Side-chain edits in a minibinder against ENY2

The target was transcription and mRNA export factor ENY2 from fabids: MNIMLRRKSVNRPPTPSVMENQGKEPTLQELINIELIESGEKERLMELLRERLIECGWKDEMKALCRAFIKKKGRNNVTVDDLVHVITPKGRASIPDSIKAELLQRIRAFLVSTAL

The starting design was a 72-residue minibinder: MSIREQKKEFIEILAEIENILYNLKIVEDYKKGHHHFSHKEIQIIKAEMILFDILDQLAGNYLKSFLKDFLN

Predicted structure:
Amino acid sequence: MNIMLRRKSVNRPPTPSVMENQGKEPTLQELINIELIESGEKERLMELLRERLIECGWKDEMKALCRAFIKKKGRNNVTVDDLVHVITPKGRASIPDSIKAELLQRIRAFLVSTAL
Amino acid sequence: MSIREQKKEFIEILAEIENILYNLKIVEDYKKGHHHFSHKEIQIIKAEMILFDILDQLAGNYLKSFLKDFLN
Repeated sequence: MNIMLRRKSVNRPPTPSVMENQGKEPTLQELINIELIESGEKERLMELLRERLIECGWKDEMKALCRAFIKKKGRNNVTVDDLVHVITPKGRASIPDSIKAELLQRIRAFLVSTAL
Repeated sequence: MSIREQKKEFIEILAEIENILYNLKIVEDYKKGHHHFSHKEIQIIKAEMILFDILDQLAGNYLKSFLKDFLN
């Protein structure tokens, strides 16, 4: 049964009996994140994101949102955590699709190139 | 399926994607569940969802750093 299914898995080689799940094994997403961190690419992506967000005026928009929130609540009633929780969703939602696409393409290009 | 095999398949799918921006709208349509997608389209969408999650983490990390600097 398994041999026949593996041989009929068209365009893919049969899965060998390789034991690679010994020890701590992350999910696919966790593995990719570790590779980005250890290679330094995550830091380079953060720098790119910062540069693009400044260029498009996003940073100034976020400053205005922060000031408006503080004015509405009163300075004595605002913690850093309050500001982070309120502003972060708005900041993520306001990132232009072109900037998202550029970063996604760079992540894709990095992962494809390192698989070689 | 092993993590090594999952990564290999994921990378092969990423190598086939030529226009990430095209698929931003398709990922949202898939999440809503009201559209029919071929098997290949679903593979591409799932791979792009992993990339979107990585981008979300980057954006969150930057915003946290930005807000810390703004308040200090």

The site spanned several target helices. Binder helix 1 lay against target L28, L31 and L111, and helix 2 met target D97 and L104. Helix 3 followed a long, largely nonpolar surface from target I32 past M46 and W58 to V80. All structures and binding effects here were computed and would need experimental confirmation.

The first mutant, D53N, gave a predicted gain in binding. In binder helix 3, the aspartate had rested against target Q29, and asparagine kept that contact while adding a hydrogen bond. An amide can both donate and accept hydrogen bonds, which probably suited the neighboring glutamine. This became the running best.

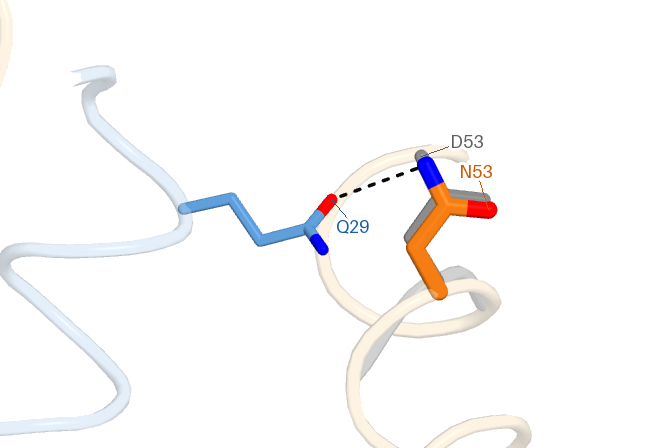
D53N beside target Q29, with the old side chain gray, the new one orange and target residues blue. Here and below, any dashes link polar atoms that lie close in one sampled model; only those that persist from model to model count as bonds in the text.

L14Q/I50V/G60Q/F70L brought a large predicted loss. Binder L14 had contacted target R108 and L111, binder I50 target L28 and Q29, and binder F70 target K63, C66 and R67, while binder G60 grazed target R92. The mutant could not be placed reliably. Poorer nonpolar packing was plausible, but no single edit could be blamed.

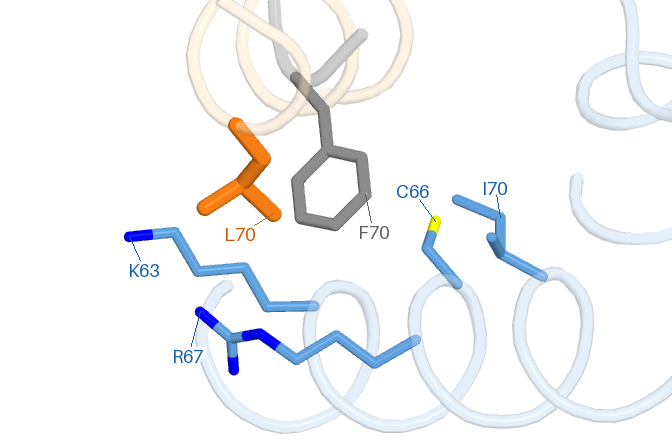
F70L laid onto the earlier pose, with target K63, C66, R67 and I70.

With I11F/L14M/L58G/L71Q, predicted binding was greatly reduced. The helix 1 edits reshaped side chains beside target L111, while the helix 3 edits removed leucines from target K42 and L45 and from target V80 and L83. No dependable arrangement emerged, though glycine and glutamine would be expected to cover such surfaces poorly.

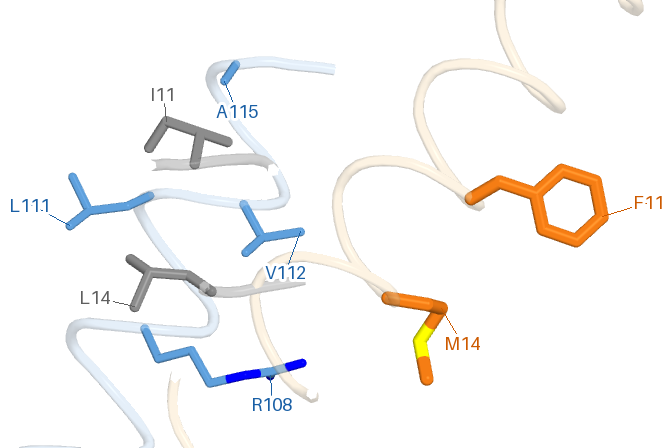
I11F/L14M laid onto the earlier pose, with target R108, L111, V112 and A115.

F66P was predicted to destabilize the complex severely. The phenylalanine had lain against target K59, M62 and K63, and the mutant's position was uncertain. Proline removes both the aromatic ring and a backbone hydrogen-bond donor, so packing and helix 3 itself may have suffered.

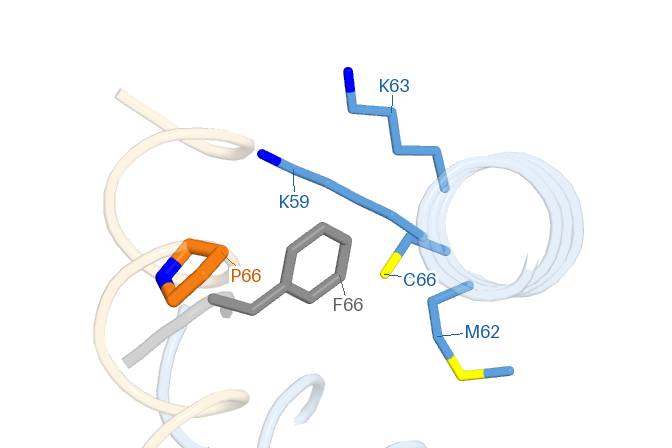
F66P with target K59, M62, K63 and C66.

E48M produced a large predicted gain and joined D53N in the running best. This helix 3 glutamate had made no lasting target contact, and methionine only brushed target L104. Elsewhere, binder I20 gained target A101 and binder L51 and I54 gained target I107, while I50 left target Q29 and I54 left target I32. The benefit may therefore have been indirect, with a flexible nonpolar side chain letting its neighbors settle differently.

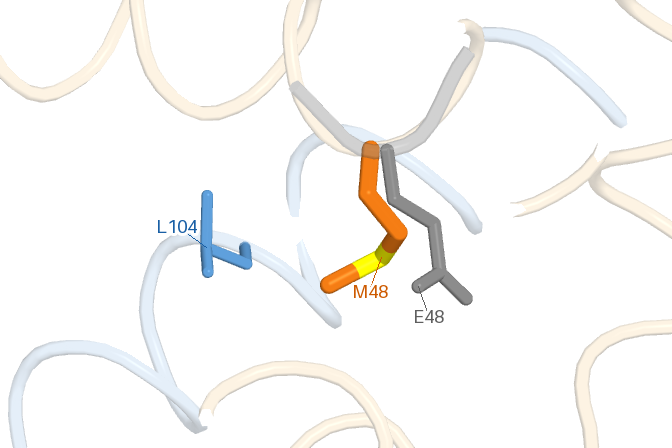
E48M beside target L104.

I54Q was predicted to diminish binding sharply. In helix 3, isoleucine had nestled against target L36 and I107, and the mutant had no trustworthy placement. In this sequence background, a polar amide apparently could not make up for that nonpolar packing.

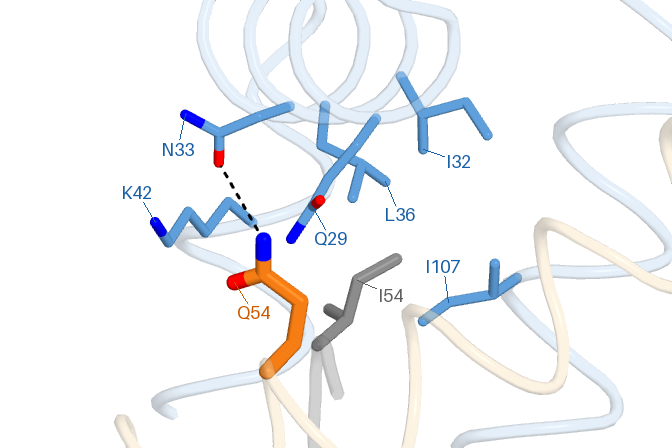
I54Q with target Q29, I32, N33, L36 and I107.

K68L left predicted binding essentially unchanged and was not kept. The lysine, late in helix 3, had only skimmed target V80, and leucine found no steady partner. Although binder I17 gained packing against target R108, the added hydrophobicity seemed to have little to cover.

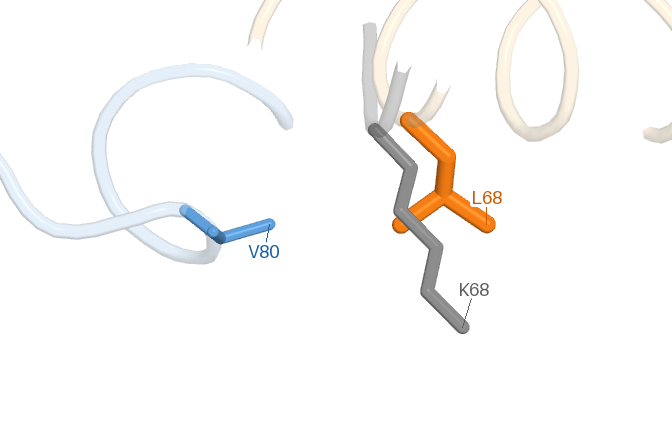
K68L beside target V80.

I3V made no appreciable difference to predicted binding. Near the start of helix 1, isoleucine had touched target T27 and L28, whereas valine touched target E25, L28 and L31. Binder K25 gained a salt bridge to target D97, and binder L24 lost target L104. Either branched side chain seemed acceptable, and the running best kept isoleucine.

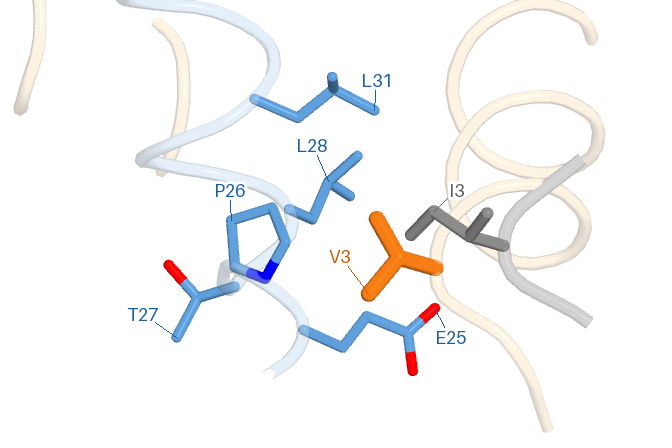
I3V with target E25, T27, L28 and L31.

For I50K, the outcome was a large predicted loss. The helix 3 isoleucine had leaned on target L28 and made a backbone hydrogen bond to target Q29. The mutant could not be positioned with confidence, perhaps because a charge was costly beside that leucine.

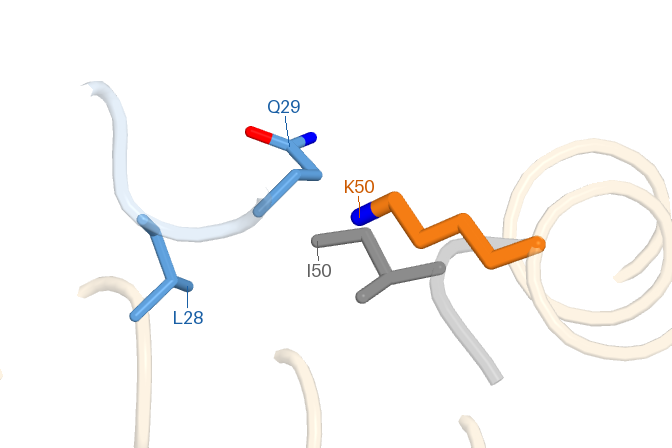
I50K with target L28 and Q29.

Q6W/N61L/L63M/F66S was predicted to destabilize the complex greatly. Binder W6 met target L28, binder L61 made only glancing contacts, and binder M63 added target I87 to the leucine's partners. Serine, however, lost the ring's contacts with target K59, M62 and K63, and binder K7 lost its salt bridge to target E35. The missing ring was a reasonable suspect, consistent with F66P, but was not isolated here.

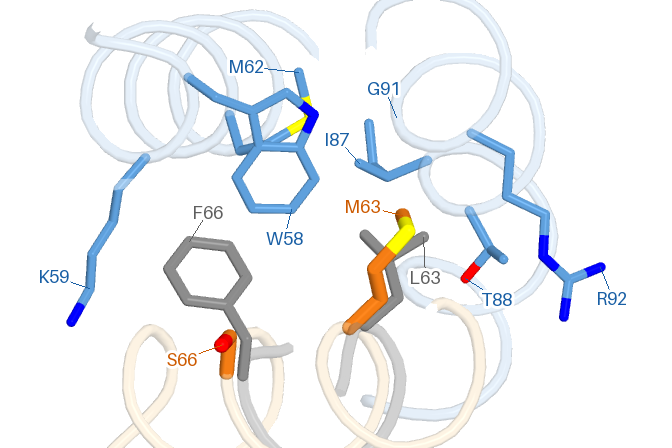
L63M/F66S with target W58, K59, M62, I87 and T88.

After A59I, predicted binding was about the same. Alanine in helix 3 had scarcely reached target L49 and I95, while isoleucine sat against target I95. There was apparently room for a larger group but little benefit from it alone, and the running best stood.

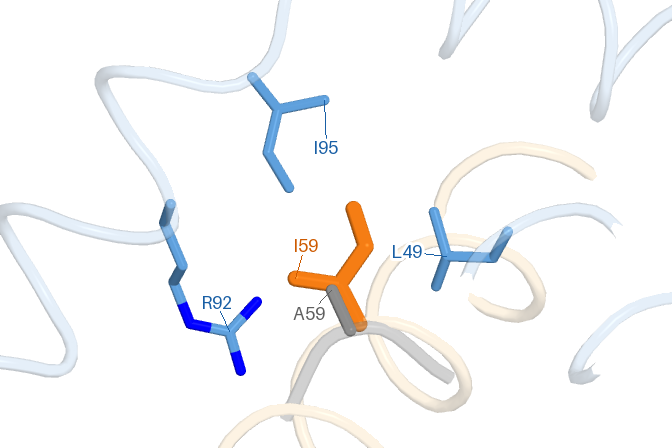
A59I with target L49, R92 and I95.

M48V reduced predicted binding. Valine lost methionine's light touch on target L104, and binder I54 moved from target I107 back to I32, partly reversing the earlier rearrangement. Nonpolar character alone seemed insufficient, so methionine's reach or its greater preference for helices may have mattered.

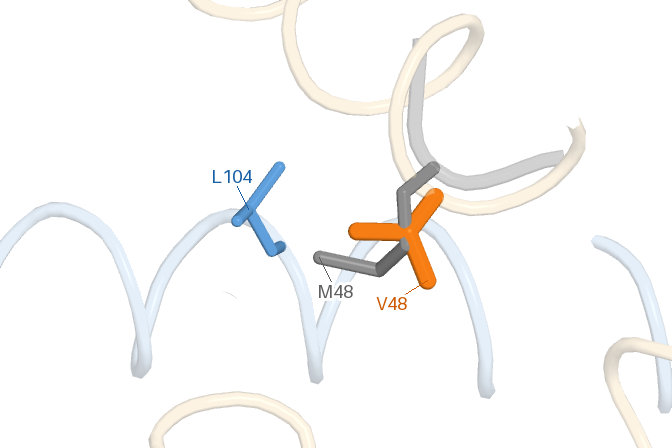
M48V beside target L104.

Y62F led to a predicted loss. This helix 3 ring still met target R50, L53 and W58 and even added target M46. The contacts did not explain why tyrosine's hydroxyl was preferred.

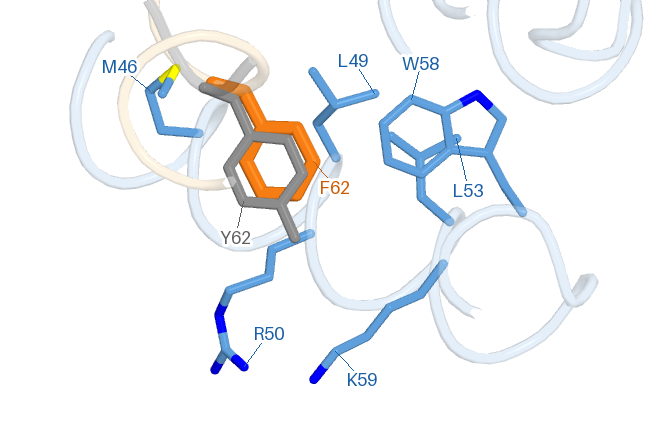
Y62F with target M46, R50, L53 and W58.

G60P was predicted to diminish binding greatly. Both residues merely grazed target R92, but contacts shifted elsewhere: despite some additions, binder K7, L24 and I54 lost target I32, L104 and I107, respectively. A proline within helix 3 probably distorted the backbone, with effects well beyond its own position.

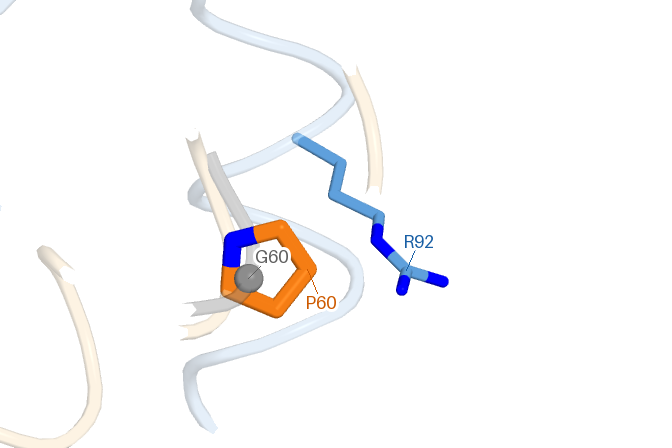
G60P beside target R92.

L14R/L58F/Y62F/N72Q gave a large predicted loss. The binder shifted on the target, and its R14 lacked leucine's contacts with target R108 and L111. Binder F58 took up target L53 and W58, former partners of binder Y62, while binder F62 retained only target R50. The binder's terminal residue stayed uninvolved. The rings may have competed for space, though the edits' contributions could not be separated.

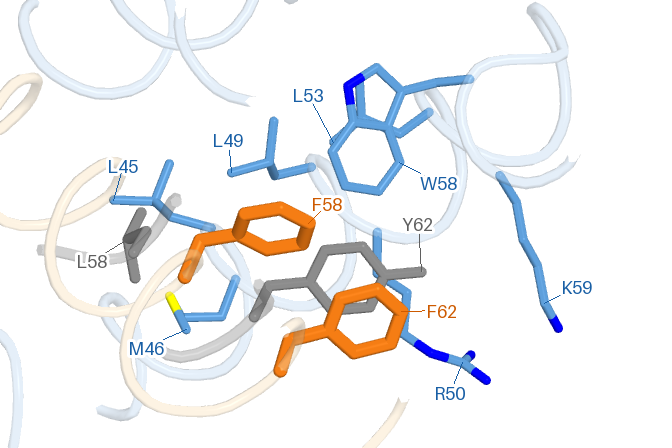
L58F/Y62F with target M46, L49, R50, L53 and W58.

Predicted binding was effectively unchanged by L21E, which was not carried forward. In helix 2, leucine had contacted target D97 and A101, and glutamate retained only the latter. The position seemed to tolerate a charge, perhaps because the side chain could turn toward solvent.

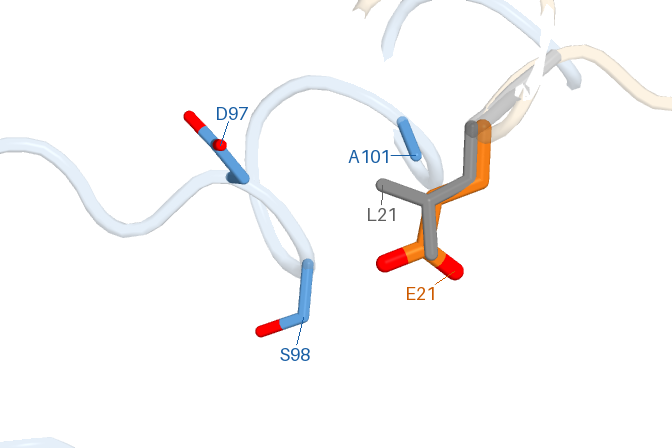
L21E with target D97, S98 and A101.

I3V/I54Q/A59I/K64G was predicted to boost binding and became the running best. Binder Q54 gave up isoleucine's contact with target I107, but hydrogen-bonded to both the backbone and side chain of target Q29 and lay against target I32, N33 and L36. Binder V3 added target L31, binder I59 met target I95, and binder position 64 remained without a steady partner.

Alone, I54Q had caused a large predicted loss, while I3V and A59I had been neutral, and K64G was never tested separately. The accompanying edits may have let glutamine reach its polar partners, but which of them mattered was unresolved.

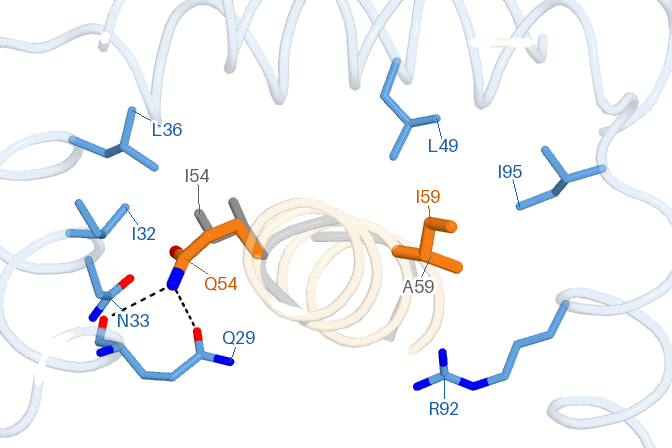
I54Q/A59I with target Q29, I32, N33, L36 and I95.

F70I was predicted to destabilize the complex. Near the end of helix 3, phenylalanine had spanned target K63, C66, R67 and L83, whereas isoleucine reached only target K63 and C66. Binder I59 gained target R92, but this apparently did not replace the broad ring's coverage.

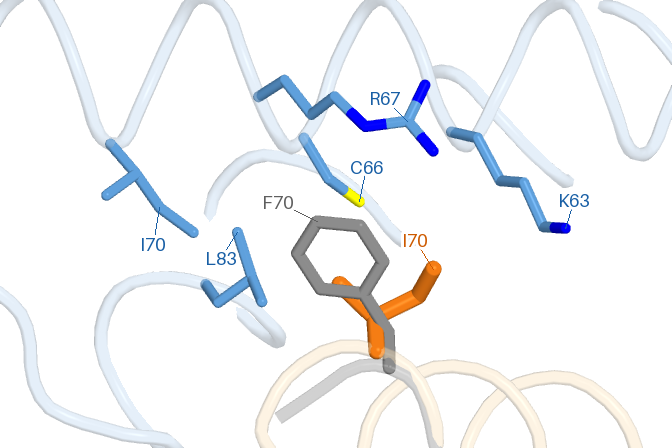
F70I with target K63, C66, R67, I70 and L83.

The best design overall carried I3V/E48M/D53N/I54Q/A59I/K64G, with a large predicted gain over the start: MSVREQKKEFIEILAEIENILYNLKIVEDYKKGHHHFSHKEIQIIKAMMILFNQLDQLIGNYLGSFLKDFLN

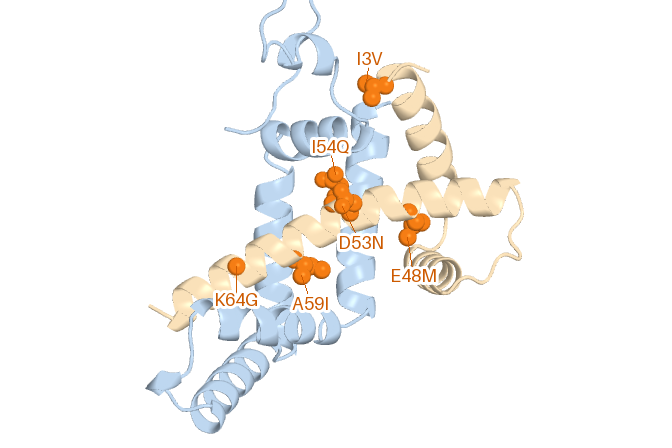
The final complex, with the target pale blue, the binder pale orange and changed side chains as orange spheres.

The predictions favored a long binder helix 3 presenting nonpolar side chains along the target. Single edits supported isoleucine at binder position 50 beside target L28, tyrosine at 62 beside target W58, and phenylalanines at 66 and 70 beside target M62 and C66. Binder L55, L58, L63, L67 and L71 completed that face, while F10, I11 and L14 in helix 1 covered target L111, although none of these was tested alone.

The predictions also favored methionine at binder position 48 and a neutral amide at 53 to pair with target Q29. Glutamine at binder position 54 was favored only with its accompanying edits, and positions 3, 21, 59 and 68 tolerated the alternatives tried. The changes to avoid in the binder were proline within helix 3, lysine at 50, removal of the hydroxyl at 62 and loss of the rings at 66 and 70.